The surface this binder covers is a largely helical patch on EthD, an ethyl tert-butyl ether degradation protein from Pseudomonadota. Acidic and basic side chains lie there alongside leucine, isoleucine, alanine and methionine, with a serine in a loop between helices.

The target sequence is: MFIRCAFFQGNVKPGMEDAFNRYIRDNLVPLWTRFPGAQEVRVLRQVESDVADPHFGMVLSVRYPSREAIEIALASEVRMKSKEVSKDMIAMFDGTVFHTVFSADEYALPTD

The binder is a nanobody, numbered sequentially along its chain, and it starts as: EVQLVESGGGLVQAGGSLRLSCVASGIDISSLAMAWYRQPPGNERDWVATIYRSYANYADSVKGRFTVSRDNAKNTLYLQMNSLEPEDTATYYCWDDKNDIWGQGTLVTVSS

The two are predicted to dock like this:
Amino acid sequence: MFIRCAFFQGNVKPGMEDAFNRYIRDNLVPLWTRFPGAQEVRVLRQVESDVADPHFGMVLSVRYPSREAIEIALASEVRMKSKEVSKDMIAMFDGTVFHTVFSADEYALPTD
Amino acid sequence: EVQLVESGGGLVQAGGSLRLSCVASGIDISSLAMAWYRQPPGNERDWVATIYRSYANYADSVKGRFTVSRDNAKNTLYLQMNSLEPEDTATYYCWDDKNDIWGQGTLVTVSS
Repeated sequence: MFIRCAFFQGNVKPGMEDAFNRYIRDNLVPLWTRFPGAQEVRVLRQVESDVADPHFGMVLSVRYPSREAIEIALASEVRMKSKEVSKDMIAMFDGTVFHTVFSADEYALPTD
Repeated sequence: EVQLVESGGGLVQAGGSLRLSCVASGIDISSLAMAWYRQPPGNERDWVATIYRSYANYADSVKGRFTVSRDNAKNTLYLQMNSLEPEDTATYYCWDDKNDIWGQGTLVTVSS
């Protein structure tokens, strides 16, 4: 399986944390969860790190069954809408956004 | 410096065809998501089509009539527009997803 992450390296602008979180919940999550082929969408917040840098104000994580599914999602109309809508979110953020695709192996936990 | 230059617009009668070109410089479009948008007179920009690697997707209003393609050797994005309707009248823009760069636009006018 594959996971595409958007890493928001930096910080939400001072005093905008609540607006940033509300905007994502109300305007972007409804779009991200409709990406074709997406199997799971996670919006991650950094709560601690053992290094000072980098700091991630947010990580968007989307799981897909294949790399082909990612390519279809990135060309989708809903994804294009999400890019337009995300401009207001990015305006509340001081930092950079980059994307990484991971291949992932999943392992069952022992029973008992 | 990254630049996108659209061409191929003009006046055409309903039912006609046009092929738009977008020549890129300063970037290699072969590995990028590229899109066409259009802005009808007095309206906001609307998404038309996206191409990423081997996948293309279209707005419902243009499916079956428009085809997006690219020539990587010429670093050029194309939009083939067939069965044009007066509602297709707009300024057409190409767009580079990664850098969020727009071309200057090319006007298409479809007369009835």

Every gain, loss or unchanged result below is a computational estimate, as is every structure, and none has been measured. Each candidate carries one mutation in the binder and is compared with the parent sequence, the best design up to that point.

What happens with N57Y, in CDR2? The candidate underperforms in silico. N57 only grazes the target's A75, S76 and E77, and with tyrosine there the complex cannot be modelled reliably. The ring may be too large for that space.

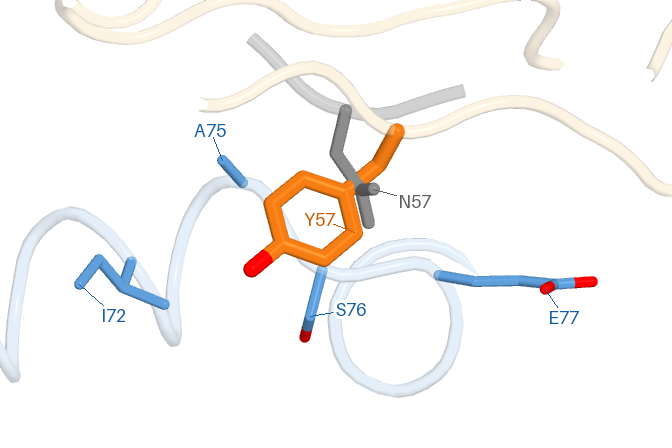
N57Y is shown beside target residues I72, A75, S76 and E77, with the old side chain gray, the new one orange and the target's residues blue. These views use one predicted model apiece and draw its polar contacts as dashes; the text follows the consensus of the predictions, so the two can differ.

How does R53P, in the same loop, fare? It is expected to reduce affinity. R53 rests against the target's E71 and forms a salt bridge with it, though it also lies near the like-charged R67. Proline yields no trustworthy binding geometry, which could reflect either the lost side chain or its constraint on the backbone.

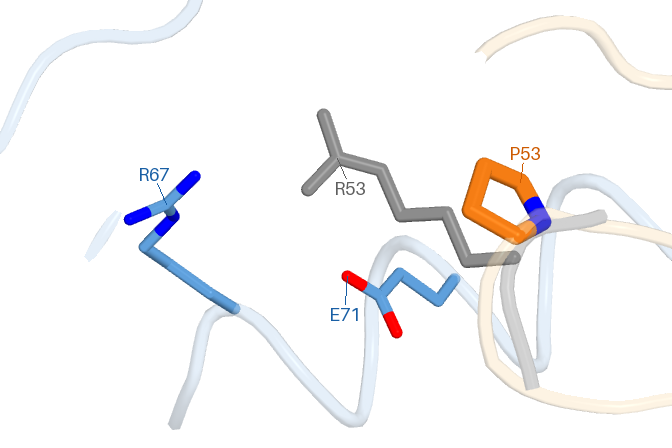
R53P is laid onto the earlier design's pose, with target residues R67 and E71.

What about Y52F, which removes just a hydroxyl from CDR2? This underperforms the parent sequence in silico. Y52 lies against the target's E71 and L74, and the phenylalanine variant finds no dependable placement. Since the ring survives, those contacts do not explain the loss.

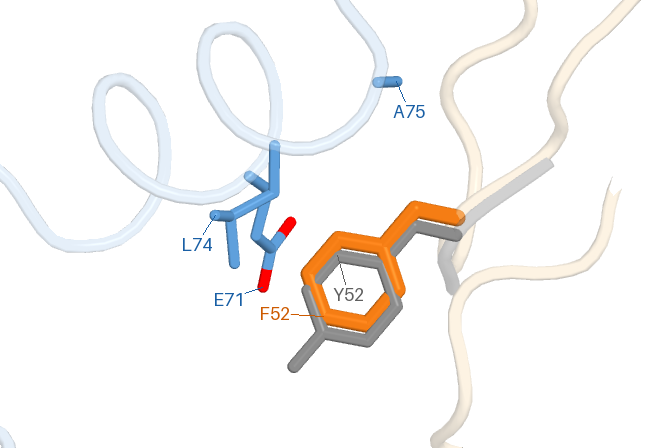
Y52F is drawn with target residues E71, L74 and A75.

And Y55P, further along CDR2? Affinity is expected to fall. Y55 hydrogen-bonds to the target's E68 and lies across E68, E71 and I72, whereas the proline variant's position on the target is uncertain. Proline has little reach and may also distort the loop.

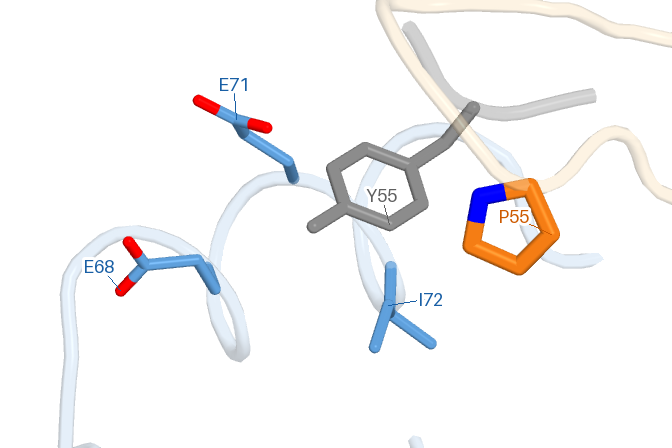
Y55P appears with target residues E68, E71 and I72.

What does N57D do? It outperforms in silico and becomes the parent sequence. Where asparagine only brushed the surface, aspartate settles against the target's S76 and hydrogen-bonds to the backbone of E77. A carboxylate is a good acceptor for a backbone NH, which may be why an acid suits a spot beside a glutamate. Elsewhere, the binder's W95 gains contact with the target's M80, and its E44 no longer sits near the like-charged target residue E84.

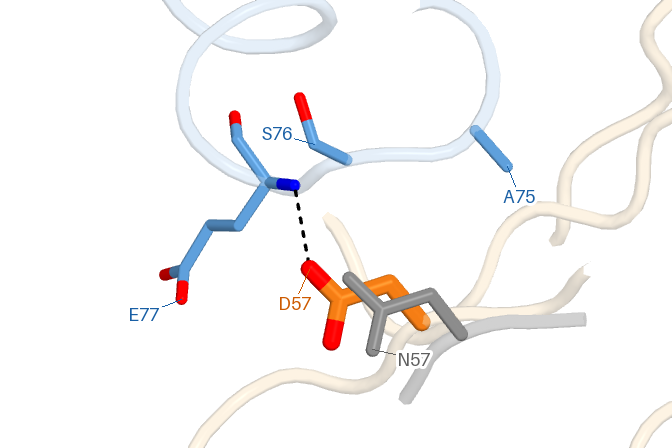
N57D is shown with target residues A75, S76 and E77.

What follows from Y58I, next door in CDR2? It performs about the same in silico, so the parent sequence stays. Y58 skims the target's E77, and isoleucine makes no lasting contact. This position seems peripheral to the interface.

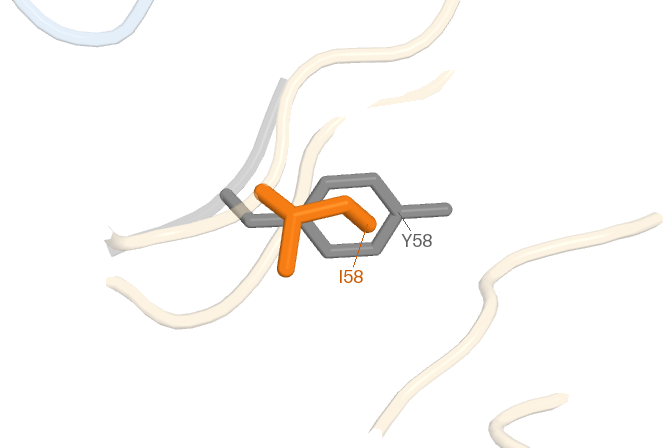
Y58I is shown with no target residue close enough to be drawn.

How does R53Y compare? Predicted affinity is essentially unchanged, and arginine is kept. Tyrosine still leans on the target's E71 but gives up the salt bridge, while the binder's W95 loses contact with M80. The charge pair therefore looks dispensable, and the earlier proline result more likely reflects lost packing or a strained loop.

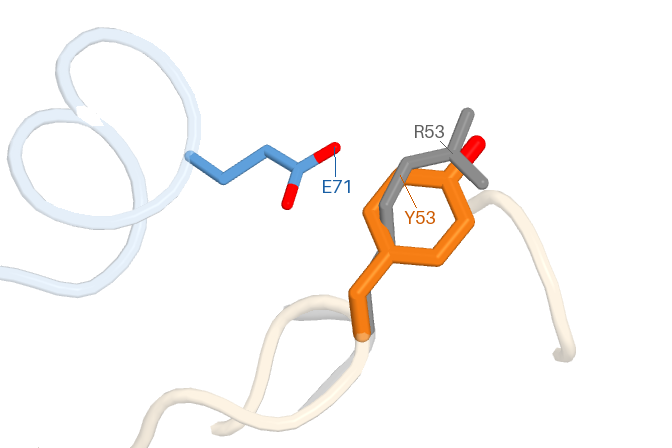
R53Y is drawn with target residue E71.

What does T50W bring to CDR2? A large reduction in affinity is expected. T50 sits against the target's A75 and M80, and tryptophan leaves no credible model of the complex. An indole probably cannot fit where threonine already meets the target.

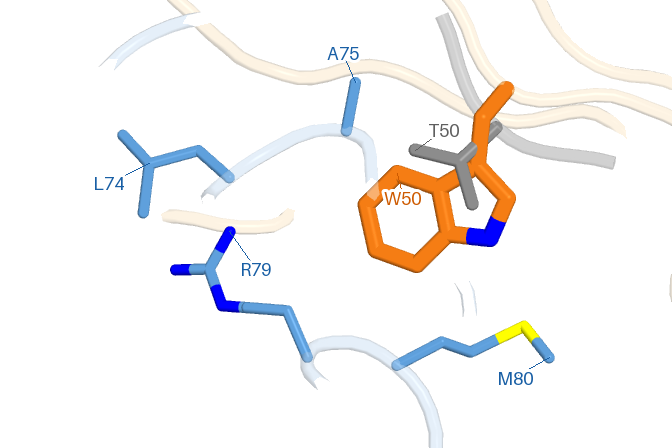
T50W appears with target residues L74, A75, R79 and M80.

And T50S, at the same position? This candidate outperforms by a wide margin in silico and is the new parent sequence, carrying D57 with it. Serine keeps the contact with the target's M80 and hydrogen-bonds to the backbone of A75, a residue that threonine simply pressed against. Removing the methyl group plausibly lets the hydroxyl approach the main chain more comfortably.

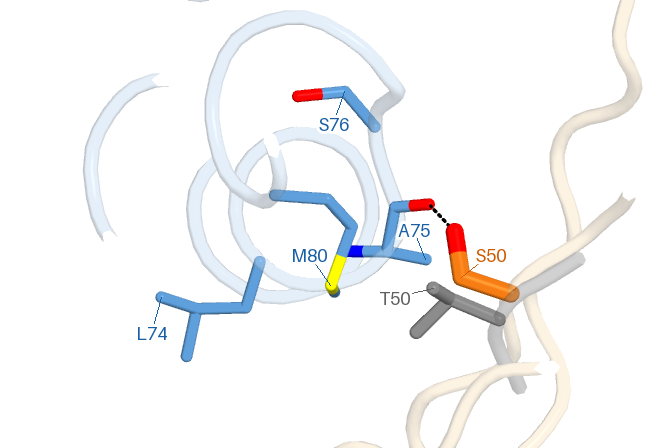
T50S is shown with target residues L74, A75, S76 and M80.

Where does S50R lead? It underperforms severely in silico. In place of serine's hydrogen bond to the target's A75 and its contact with M80, there is no well-defined complex. Taken with tryptophan and threonine, arginine suggests that this site has room for very little.

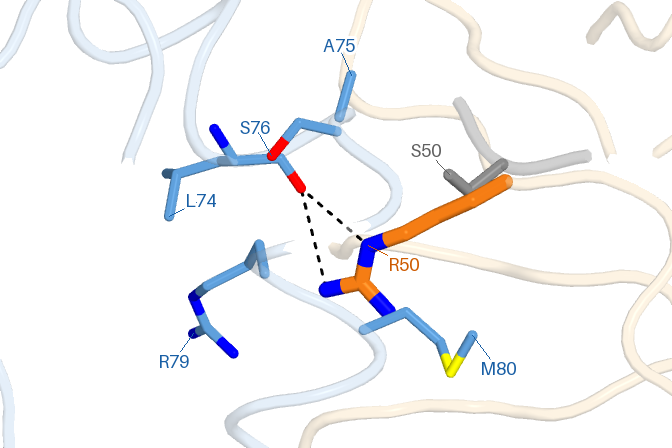
S50R is drawn with target residues L74, A75, S76, R79 and M80.

What of D57E, which lengthens the acid by a methylene? It is expected to reduce affinity sharply. Glutamate still touches the target's S76 and bonds to the E77 backbone, so its own contacts do not account for this. However, the binder's S50 trades its hydrogen bond to A75 for simple packing, and its D100 loses a salt bridge with the target's K87. The extra length may hold the local bond at the expense of the wider fit.

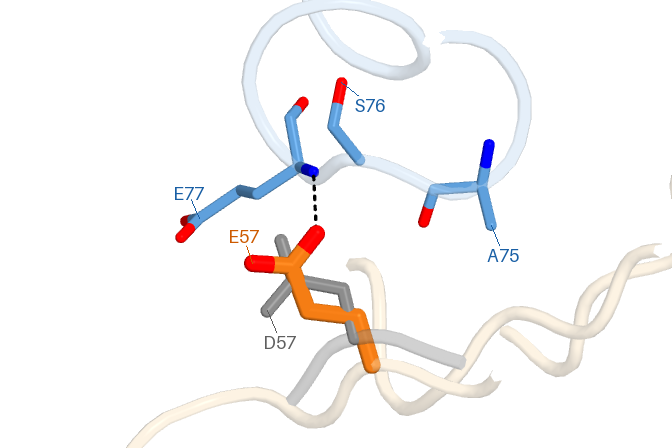
D57E appears with target residues A75, S76 and E77.

What happens in CDR3 with D97I? The candidate underperforms in silico. D97 forms salt bridges with the target's R79 and K83, while isoleucine touches A75 instead and the binder shifts. Its S50 swaps contact with M80 for packing against A75, its Y52 leaves L74 and A75 for E68, and its E44 pairs with K87. These new contacts apparently do not make up for removing an acid from between basic residues.

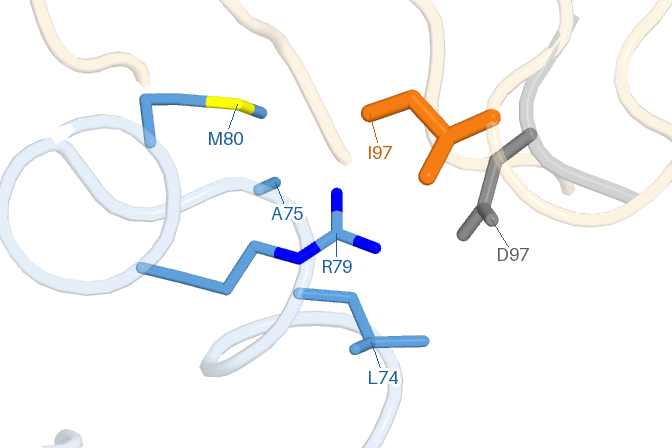
D97I is shown with the old binder laid onto the new pose, alongside target residues L74, A75, R79 and M80.

How does tyrosine fare at position 57 in the current background, as D57Y? Expected affinity drops steeply. Aspartate's hold on the target's S76 and the E77 backbone gives way to an unreliable placement, much as with N57Y. Excess bulk is again a likely cause.

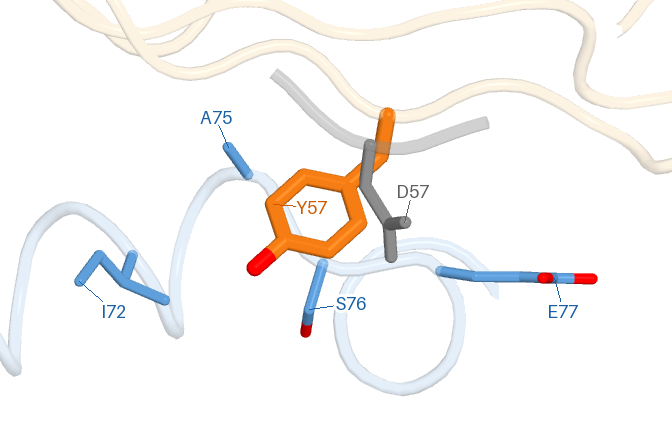
D57Y is drawn with target residues I72, A75, S76 and E77.

What does A33M do in CDR1? It falls far short of the parent sequence in silico. Alanine hardly reaches the target's L74 and M80, and methionine contacts both, along with A75. But the binder's S50 loses M80 while gaining packing on A75, its Y52 loses A75, and its D100 parts from K87. Binder residue D60 also comes near the target's like-charged E77. The long side chain seems to win its contacts by displacing others.

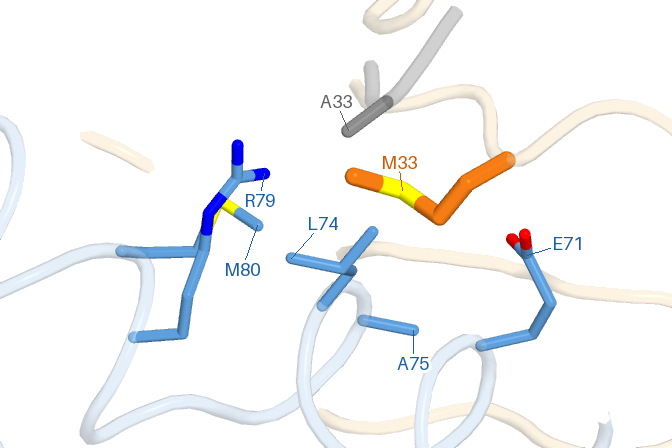
A33M appears with target residues E71, L74, A75, R79 and M80.

And A35V, also in CDR1? This is expected to reduce affinity greatly. Valine presses on the target's M80, which alanine only brushed. Meanwhile, the binder's W95 loses both M80 and K83, and the hydrogen bond from its S50 to A75 gives way to packing. Even this modest addition appears to crowd the space around M80.

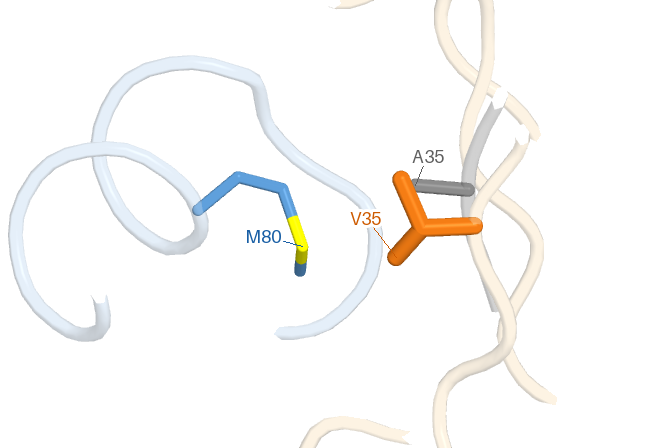
A35V is shown with target residue M80.

What is the effect of A33I? It is expected to enhance affinity, and it joins S50 and D57 in the parent sequence. Isoleucine turns alanine's faint contacts with the target's L74 and M80 into firm packing, without the disturbances seen with methionine. Its shorter, branched shape probably fills the hydrophobic gap without intruding toward A75.

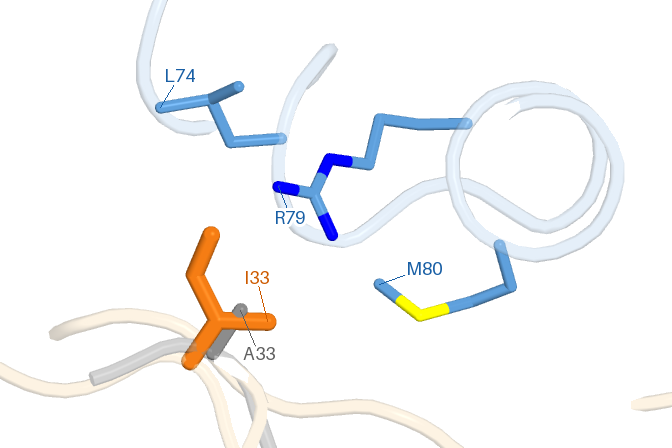
A33I is drawn with target residues L74, R79 and M80.

What comes of Y55E? The effect is neutral in silico, and tyrosine is retained. Glutamate loses the hydrogen bond and packing with the target's E68 and brings a like charge near E71, yet still lies against E71 and I72. Neither the ring nor the E68 bond seems essential, so proline's cost here may have come from its short reach or backbone geometry.

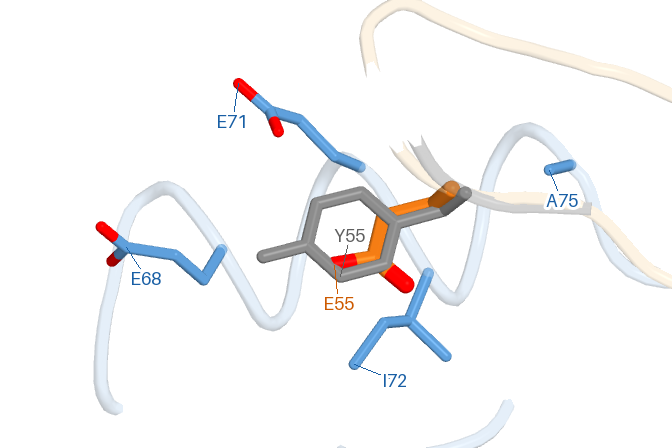
Y55E appears with target residues E68, E71, I72 and A75.

How does D57L perform? It underperforms heavily in silico. Leucine touches the target's A75 and S76, but its side chain cannot hydrogen-bond to the E77 backbone. The binder's W47 and S50 both lose M80, and its Y52 loses A75. Hydrophobic contact appears to be a poor substitute for a short polar anchor here.

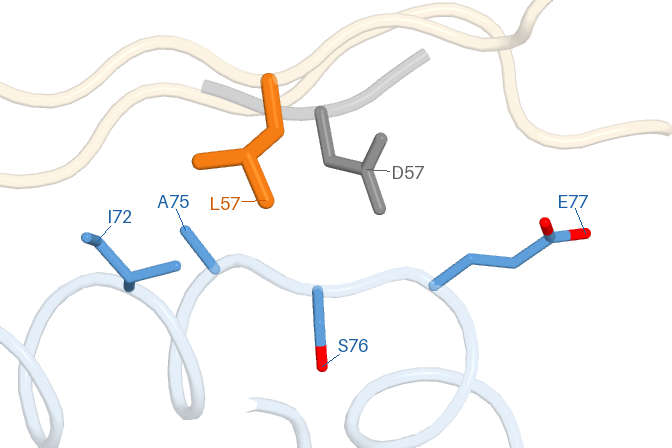
D57L is shown with target residues I72, A75, S76 and E77.

The best design overall is A33I/T50S/N57D, which far outperforms the starting nanobody in silico and has a confidently modelled interface.

Its sequence is: EVQLVESGGGLVQAGGSLRLSCVASGIDISSLIMAWYRQPPGNERDWVASIYRSYADYADSVKGRFTVSRDNAKNTLYLQMNSLEPEDTATYYCWDDKNDIWGQGTLVTVSS

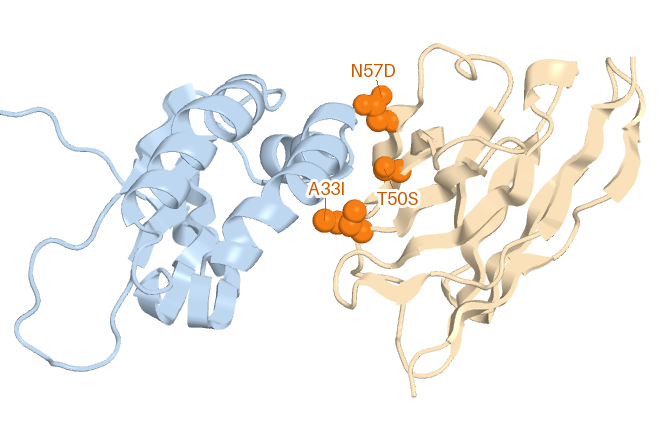
The whole final complex is shown with the target pale blue, the binder pale orange and the side chains that differ from the start as orange spheres.

So what does this target want from a binder? The predictions favor a close fit around its L74, A75 and M80. On the binder, that means a compact, branched hydrophobe at 33, alanine at 35 and serine at 50, with W47, Y52 and W95 packing nearby. Serine's small size may matter more than its hydrogen bond, since the final model shows it simply packed against A75 and M80.

The predictions also favor well-placed acids. Aspartate at binder position 57 meets the target's S76 and the E77 backbone, D97 pairs with R79 and K83, and D100 pairs with K87, though position 100 is never varied. Binder positions 53, 55 and 58 look more tolerant, each accepting a quite different side chain.

The changes they disfavor are proline at 53 or 55, loss of the hydroxyl at 52, methionine at 33, added bulk at 35 or 50, a longer or hydrophobic residue at 57, and a hydrophobe in place of the acid at 97. On this surface, a new contact tends to help only when the existing ones stay in place.